# Fitting a nanobody to a helix and strand of ribonuclease H

How does a protein grip a surface that is greasy in some places and polar in others? This site on ribonuclease H mixes helices, loops and a strand edge. A binder has to cover nonpolar side chains while finding partners for the polar groups it takes out of water.

Target sequence: MYQKIKIFTDGSCLGNPGPGGYGVILYYKKYIKEFSAGYKLTTNNRMELMAAIVALEAIKKPCKIIINTDSLYVIQGLTQWIHNWKQNDWKSIKNKSIKNIDLWQRLDIAITPHILRYKWLKGHSGHPENDRCNKLAQIAANNPKYDDILCIKNHII

Starting nanobody: QVQLVESGGGLVQAGGSLRLSCAASGRTSNTYSMGWFRQAPGKERDIVAAINTSSGGAYYADSVKGRFTISRDNAKNTVYLQMNSLKPEDTAVYYCNAKTWSSDGLGTEQSWGQGTQVTVSS

The predicted pose of the binder on its target:
């Protein structure tokens, strides 16, 4: 029997690209755990992906995971785009690279043992957990301590 | 719908080896994970191993790490479980599992095989 975990995720970026951060809240039974981190140069979509990745990687045993996010980018990637990318061995048509491929591949690995269900939260619709994740992300974005190395490389080269 | 057919179960002495196979057919394009579960008498069905259908990255339950290896043949849509150093506590019905991302975006759908018996005698 899979244990049930609810996660709430949000990303924030001060400029796009620019300093950014993610916020995560994880609910397991009556326990609550919060994660956040800030990155000196990143994008909003990368922080939305990182939030989901970090939440899933924190779950060490296979679980039924309910992902609550306002990121259509993450949802559409998981439900639509990733299938085509995997069928084409992660190559795009016309030899163009897949944006954020490093994080998409990491996310794809992170979901492997889990059962997933997601709920799309229309942005800023009065969800207290999403508001808390957004605040965590904004605080982290205003004091970024980490480098998003592949984002930096993609924007320089 | 994904259909799964297991094979390779049987009776083996402790310390021995078995290799389980699971052939997948039907709508496999949206399958992101394949793996093995087992159910011993009087116990719940528990995960044994899972493999990512793209990267080949694997998950193993602690009780089987170092002894079992999961692998996949993408061309045949077949997943294998190599079970070495078998112990009596590995005795169970082993079920193949596929996790498929639903097209409606609601979440994971699971498909299960019929199971294959593995019996490890002391």
């Amino acid at each position: 029997m899979y244990q049930k975990i609810k996660i709430f995720t949000d990303g924030s970026c001060l400029g796009n690209p620019g300093p950014g951060g993610y916020g995560v809240i994880l609910y397991y039974k009556k326990y609550i755990k919060e994660f956040s981190a800030g990155y000196k140069l990143t994008t909003n979509n990368r922080m939305e992906l990182m939030a989901a990745i970090v939440a899933l990687e924190a779950i060490k045993k296979p679980c039924k995971i309910i992902i609550n996010t306002d990121s259509l980018y993450v949802i559409q990637g998981l439900t639509q785009w990733i299938h085509n990318w995997k069928q084409n061995d992660w190559k795009s048509i016309k030899n163009k690279s897949i944006k954020n491929i490093d994080l998409w591949q990491r996310l794809d690995i992170a979901i492997t043992p889990h059962i997933l269900r997601y709920k799309w939260l229309k942005g800023h619709s009065g969800h207290p957990e999403n508001d808390r994740c957004n605040k965590l992300a904004q605080i982290a974005a205003n004091n970024p301590k980490y480098d998003d190395i592949l984002c930096i490389k993609n924007h320089i080269i | 719908q994904v259909q799964l057919v297991e094979s390779g179960g049987g009776l083996v002495q402790a310390g021995g080896s078995l290799r389980l196979s699971c052939a997948a057919s039907g709508r496999t394009s949206n399958t992101y994970s394949m793996g093995w579960f087992r159910q011993a008498p009087g116990k719940e069905r528990d995960i044994v191993a899972a493999i990512n259908t793209s990267s080949g990255g694997a998950y193993y339950a602690d009780s089987v790490k170092g002894r079992f290896t999961i692998s996949r043949d993408n061309a045949k849509n077949t997943v294998y479980l190599q079970m070495n150093s078998l112990k009596p506590e590995d005795t169970a019905v082993y079920y193949c599992n596929a996790k498929t991302w639903s097209s409606d975006g609601l979440g994971t759908e699971q498909s299960w095989g019929q199971g294959t018996q593995v019996t490890v005698s002391s």

All structures and binding effects here are computed, not measured. Numbering runs sequentially along each chain, without an antibody scheme. Every replacement is in the nanobody, and each trial is compared with the baseline, the best design so far.

## Trial 1: N30S

N30, in the nanobody's CDR1 loop, rests against target H83. Will a smaller polar residue do?

Result: Predicted binding is about the same. Serine only grazes H83, suggesting that this contact contributes little.

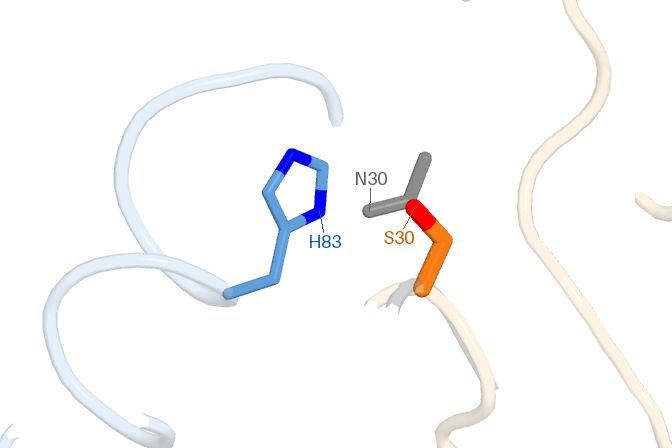
N30S near target H83, with the old side chain gray, the new one orange and target residues blue. In every panel, a dashed line is a polar contact in that particular model; the text follows the consensus of the predictions, so the two can differ.

## Trial 2: Y32S

Y32, also in CDR1, lies against target I111 and hydrogen-bonds to the backbone of target H114. What happens without its ring?

Result: Computed binding goes down. Serine loses both interactions and merely brushes target K86, probably because it is too short to span the gap.

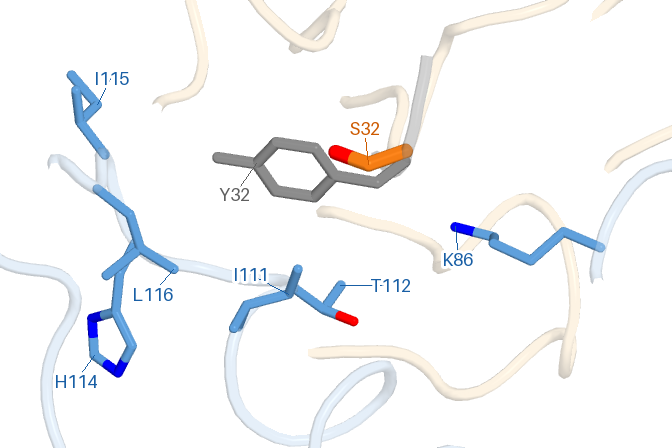
Y32S with target I111 and H114.

## Trial 3: Q110E

Q110, in CDR3, touches target I115. Does a charge of similar shape suit this spot?

Result: The replacement is predicted to strengthen binding and joins the baseline. E110 keeps the I115 contact and reaches target Y2, making a hydrogen bond, while nanobody F37, R45 and W112 meet target M1. A carboxylate is a good acceptor for a tyrosine hydroxyl, which may help secure the target's N-terminus.

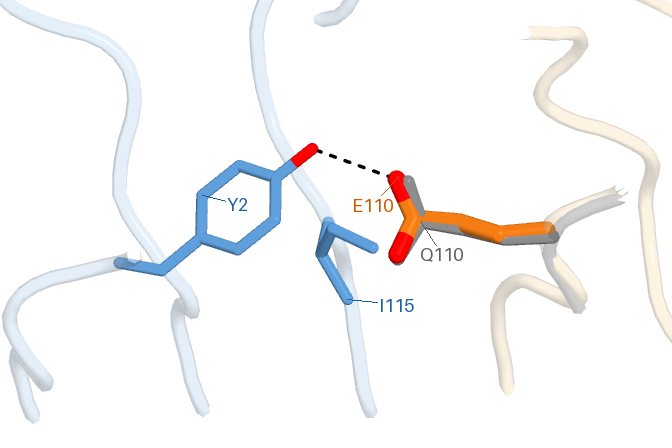
Q110E with target Y2 and I115.

## Trial 4: L106Q

L106, in CDR3, pairs backbone to backbone with target Y118. Can its side chain be polar?

Result: The predicted effect is neutral. The backbone bond survives, as it needs no particular side chain. A salt bridge between nanobody D104 and target R117 disappears at no evident cost.

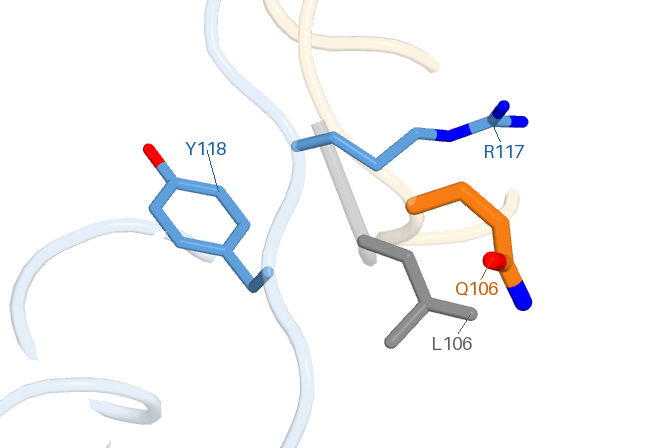
L106Q beside target R117 and Y118.

## Trial 5: Y32F, S33I and L106K

Y32 bonds to the target's H114 backbone, S33 to its T112 backbone, and L106 to its Y118 backbone. What comes of removing the CDR1 hydroxyls and adding a charge in CDR3?

Result: Computed binding falls sharply, and the baseline stays. No reliable complex emerges. Lost hydroxyl bonds are a plausible cause, but this trial cannot separate the replacements.

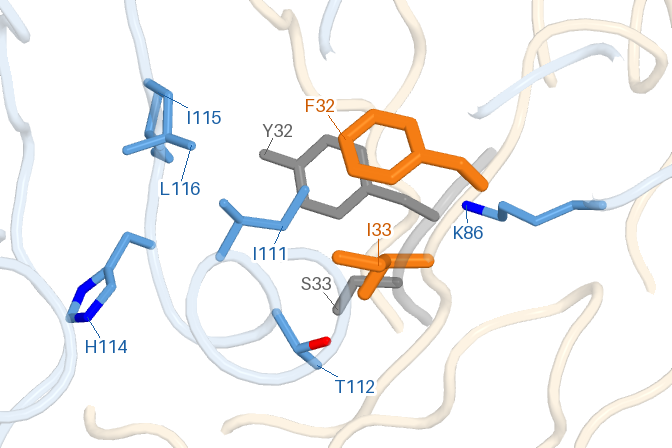
Y32F and S33I near target I111, T112 and H114.

## Trial 6: Y59Q

Y59, in CDR2, leans on target P62 and P113. Can a flexible amide stand in?

Result: This is predicted to weaken binding. Glutamine retains P113 but loses P62. A broad aromatic face probably covers the proline rings better.

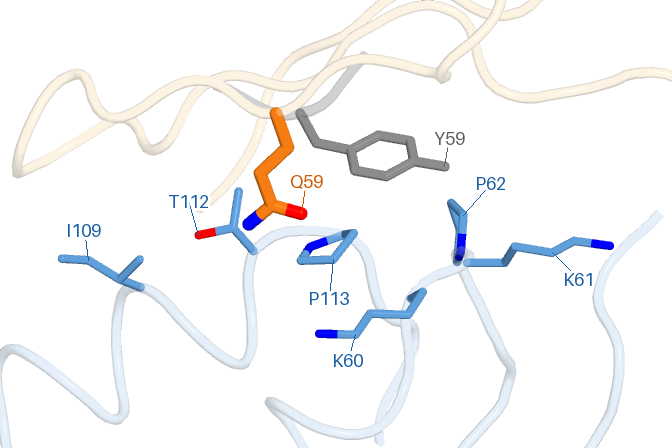
Y59Q with target P62 and P113.

## Trial 7: Y32F

Y32 meets target I111 with its ring and the H114 backbone with its hydroxyl. Is the ring enough?

Result: The predicted effect is negative. Phenylalanine touches target I111 and T112 but cannot make the hydrogen bond. Together with Y32S, this suggests that the position needs a hydroxyl held at tyrosine's reach.

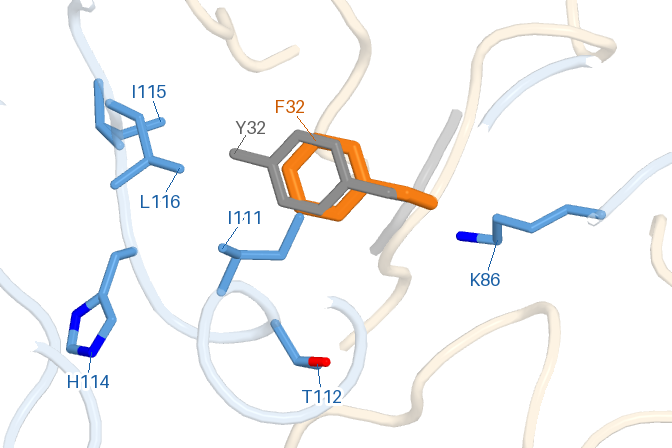
Y32F with target I111, T112 and H114.

## Trial 8: N52H

N52, in CDR2, hydrogen-bonds to target T112 and to both the side chain and backbone of target D108. Can another polar group take over?

Result: Predicted binding drops steeply, with no trustworthy pose to inspect. Histidine's bulkier ring probably cannot reproduce the amide's bonding geometry.

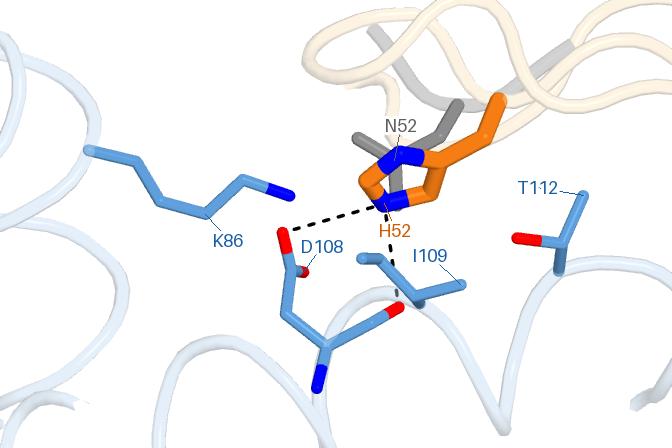
N52H near target D108 and T112.

## Trial 9: L106I

L106 holds target Y118 through its backbone. Does moving the side chain's branch point matter?

Result: Computed binding hardly moves. As with glutamine, the backbone bond remains and nanobody D104 loses its salt bridge to target R117.

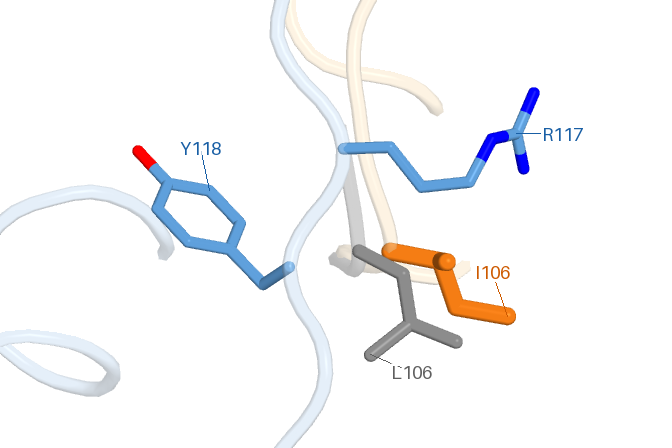
L106I beside target R117 and Y118.

## Trial 10: N30H, S54W and S102W

N30 hydrogen-bonds to target H83 in the baseline. S54, in CDR2, touches target K86 and bonds to W90, while S102, in CDR3, skims target R117. How do three aromatic rings fare?

Result: Computed binding goes up, and all three are carried forward. W54 lies against target K86, W90 and Q105 and hydrogen-bonds to D89. H30 still touches target H83, without the hydrogen bond, and W102 finds no lasting partner. The wider reach of W54 is a plausible explanation, but no variant isolates it.

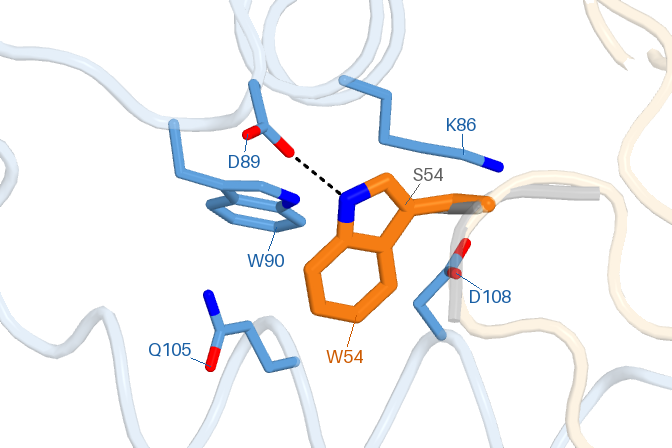
S54W among target K86, D89, W90 and Q105.

## Trial 11: G57W

G57, in CDR2, makes only glancing contact with target T112. Is there room for a large side chain?

Result: The predicted effect is positive, so W57 enters the baseline. Its ring settles against target I109 and T112, likely burying helix surface that glycine leaves exposed.

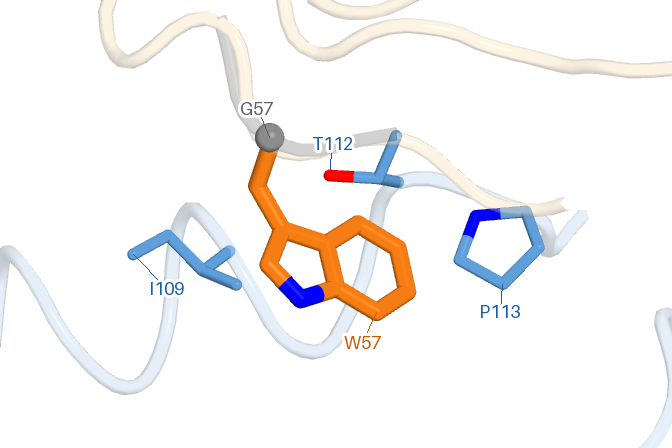
G57W with target I109 and T112.

## Trial 12: K99A

K99, in CDR3, runs along target P113, H114 and I115 and hydrogen-bonds to target Y2. What if it is cut back to a methyl group?

Result: The change is predicted to weaken binding greatly, and no dependable pose is found. Alanine presumably forfeits both the long chain's packing and the amine's bond, so charge alone cannot be blamed.

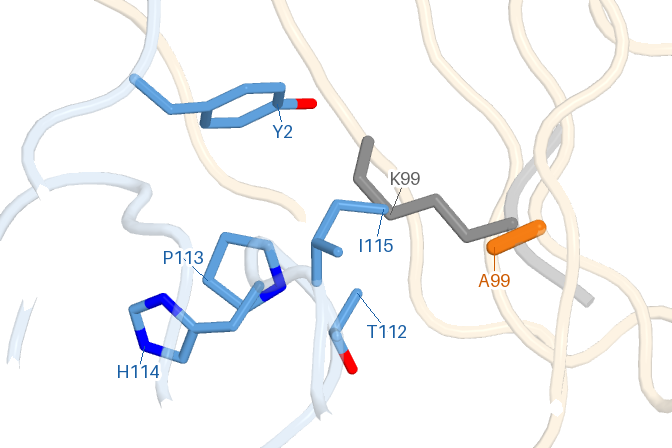
K99A laid onto the baseline pose, near target Y2, P113, H114 and I115.

## Trial 13: W57Y

W57 covers target I109 and T112. Does the kind of ring matter?

Result: Predicted binding holds level, and W57 stays. Tyrosine reaches the same residues, so either aromatic seems to give enough cover.

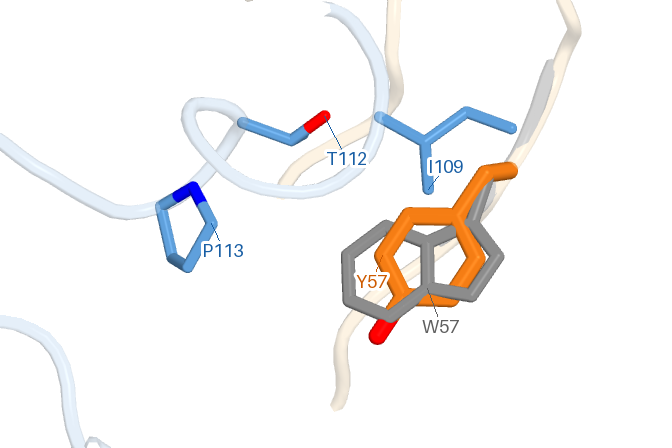
W57Y with target I109 and T112.

## Trial 14: N52I

N52 hydrogen-bonds to target D108 and T112. Could a nonpolar residue of similar size serve?

Result: The predicted effect is strongly negative, and the complex cannot be modelled with confidence. Isoleucine's side chain offers no hydrogen bonds. Since polar histidine also fares badly, both shape and bonding probably count.

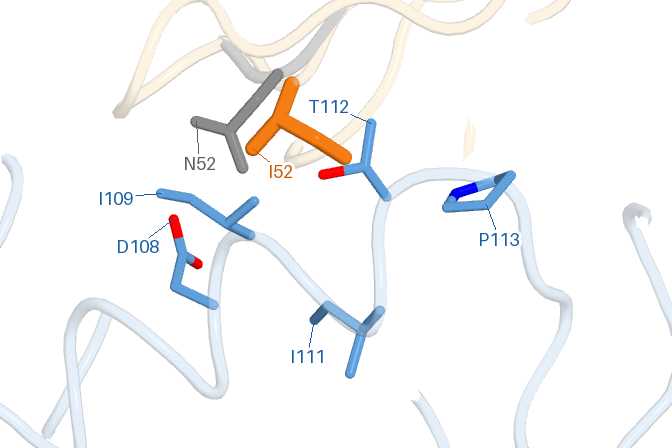
N52I laid onto the baseline pose, near target D108 and T112.

## Trial 15: L106A

L106 now rests against target Y118 as well as bonding to its backbone. Is that bulk needed?

Result: Computed binding is essentially unchanged. Alanine gives up the packing but keeps the backbone bond, which appears to be this position's main job.

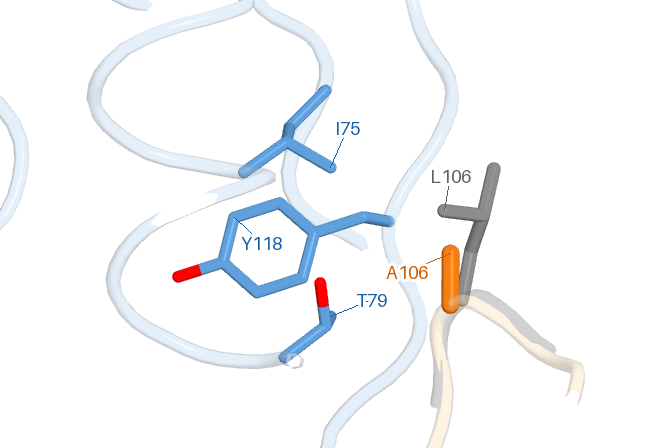
L106A near target Y118.

## Trial 16: W101F

W101, in CDR3, nestles among target L78, T79, H83, I111, L116 and Y118. Can a smaller ring fill in?

Result: There is little predicted difference, and W101 stays. Phenylalanine keeps target L78, H83 and I111 and adds I82, but loses the rest. New contacts elsewhere, including a hydrogen bond from nanobody H30 to target H83, may compensate.

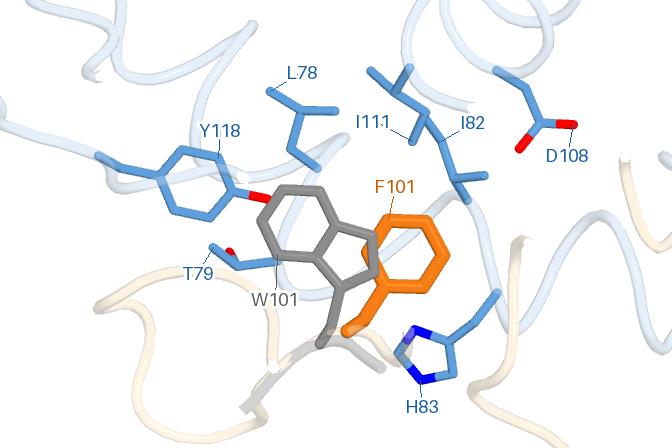
W101F among target L78, I82, H83 and I111.

## The resulting design

The best design carries N30H, S54W, G57W, S102W and Q110E. It is predicted to bind far more strongly than the starting nanobody, with a confidently modelled interface.

Final sequence: QVQLVESGGGLVQAGGSLRLSCAASGRTSHTYSMGWFRQAPGKERDIVAAINTWSGWAYYADSVKGRFTISRDNAKNTVYLQMNSLKPEDTAVYYCNAKTWWSDGLGTEESWGQGTQVTVSS

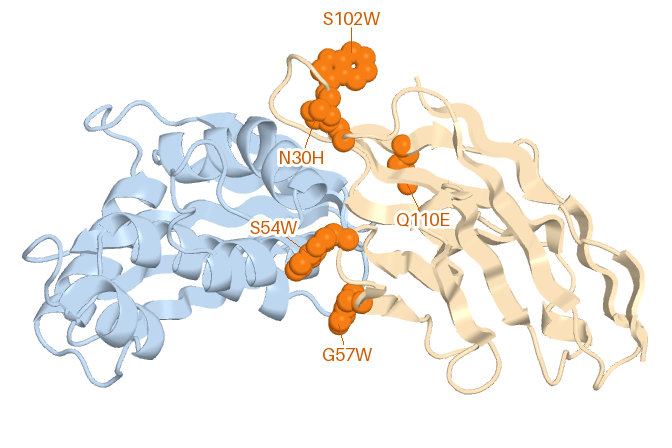
The final complex, with the target pale blue, the nanobody pale orange and changed side chains as orange spheres.

## What this target wants from a binder

The predictions favor a precise polar core: an asparagine at nanobody position 52 for target D108 and T112, a tyrosine at 32 for the target's H114 backbone, and a lysine at 99 stretching past the target's P113 loop to Y2. Glutamate at 110 offers Y2 another partner. S33 also bonds to the target backbone, though it is never tested alone.

Around that core, they favor aromatic cover: tryptophan or tyrosine at 57 over target I109, tyrosine at 59 against the target's prolines, and tryptophan or phenylalanine at 101 beside target L78 and I111. W54 looks useful, but its evidence is shared with H30 and W102.

Along the target's strand, nanobody positions 106 and 108 pair through their backbones, and 106 accepts glutamine, isoleucine or alanine. The changes to avoid, by these predictions, are swapping out the amide at 52, shortening 99 to alanine, and removing the hydroxyl at 32 or the ring at 59.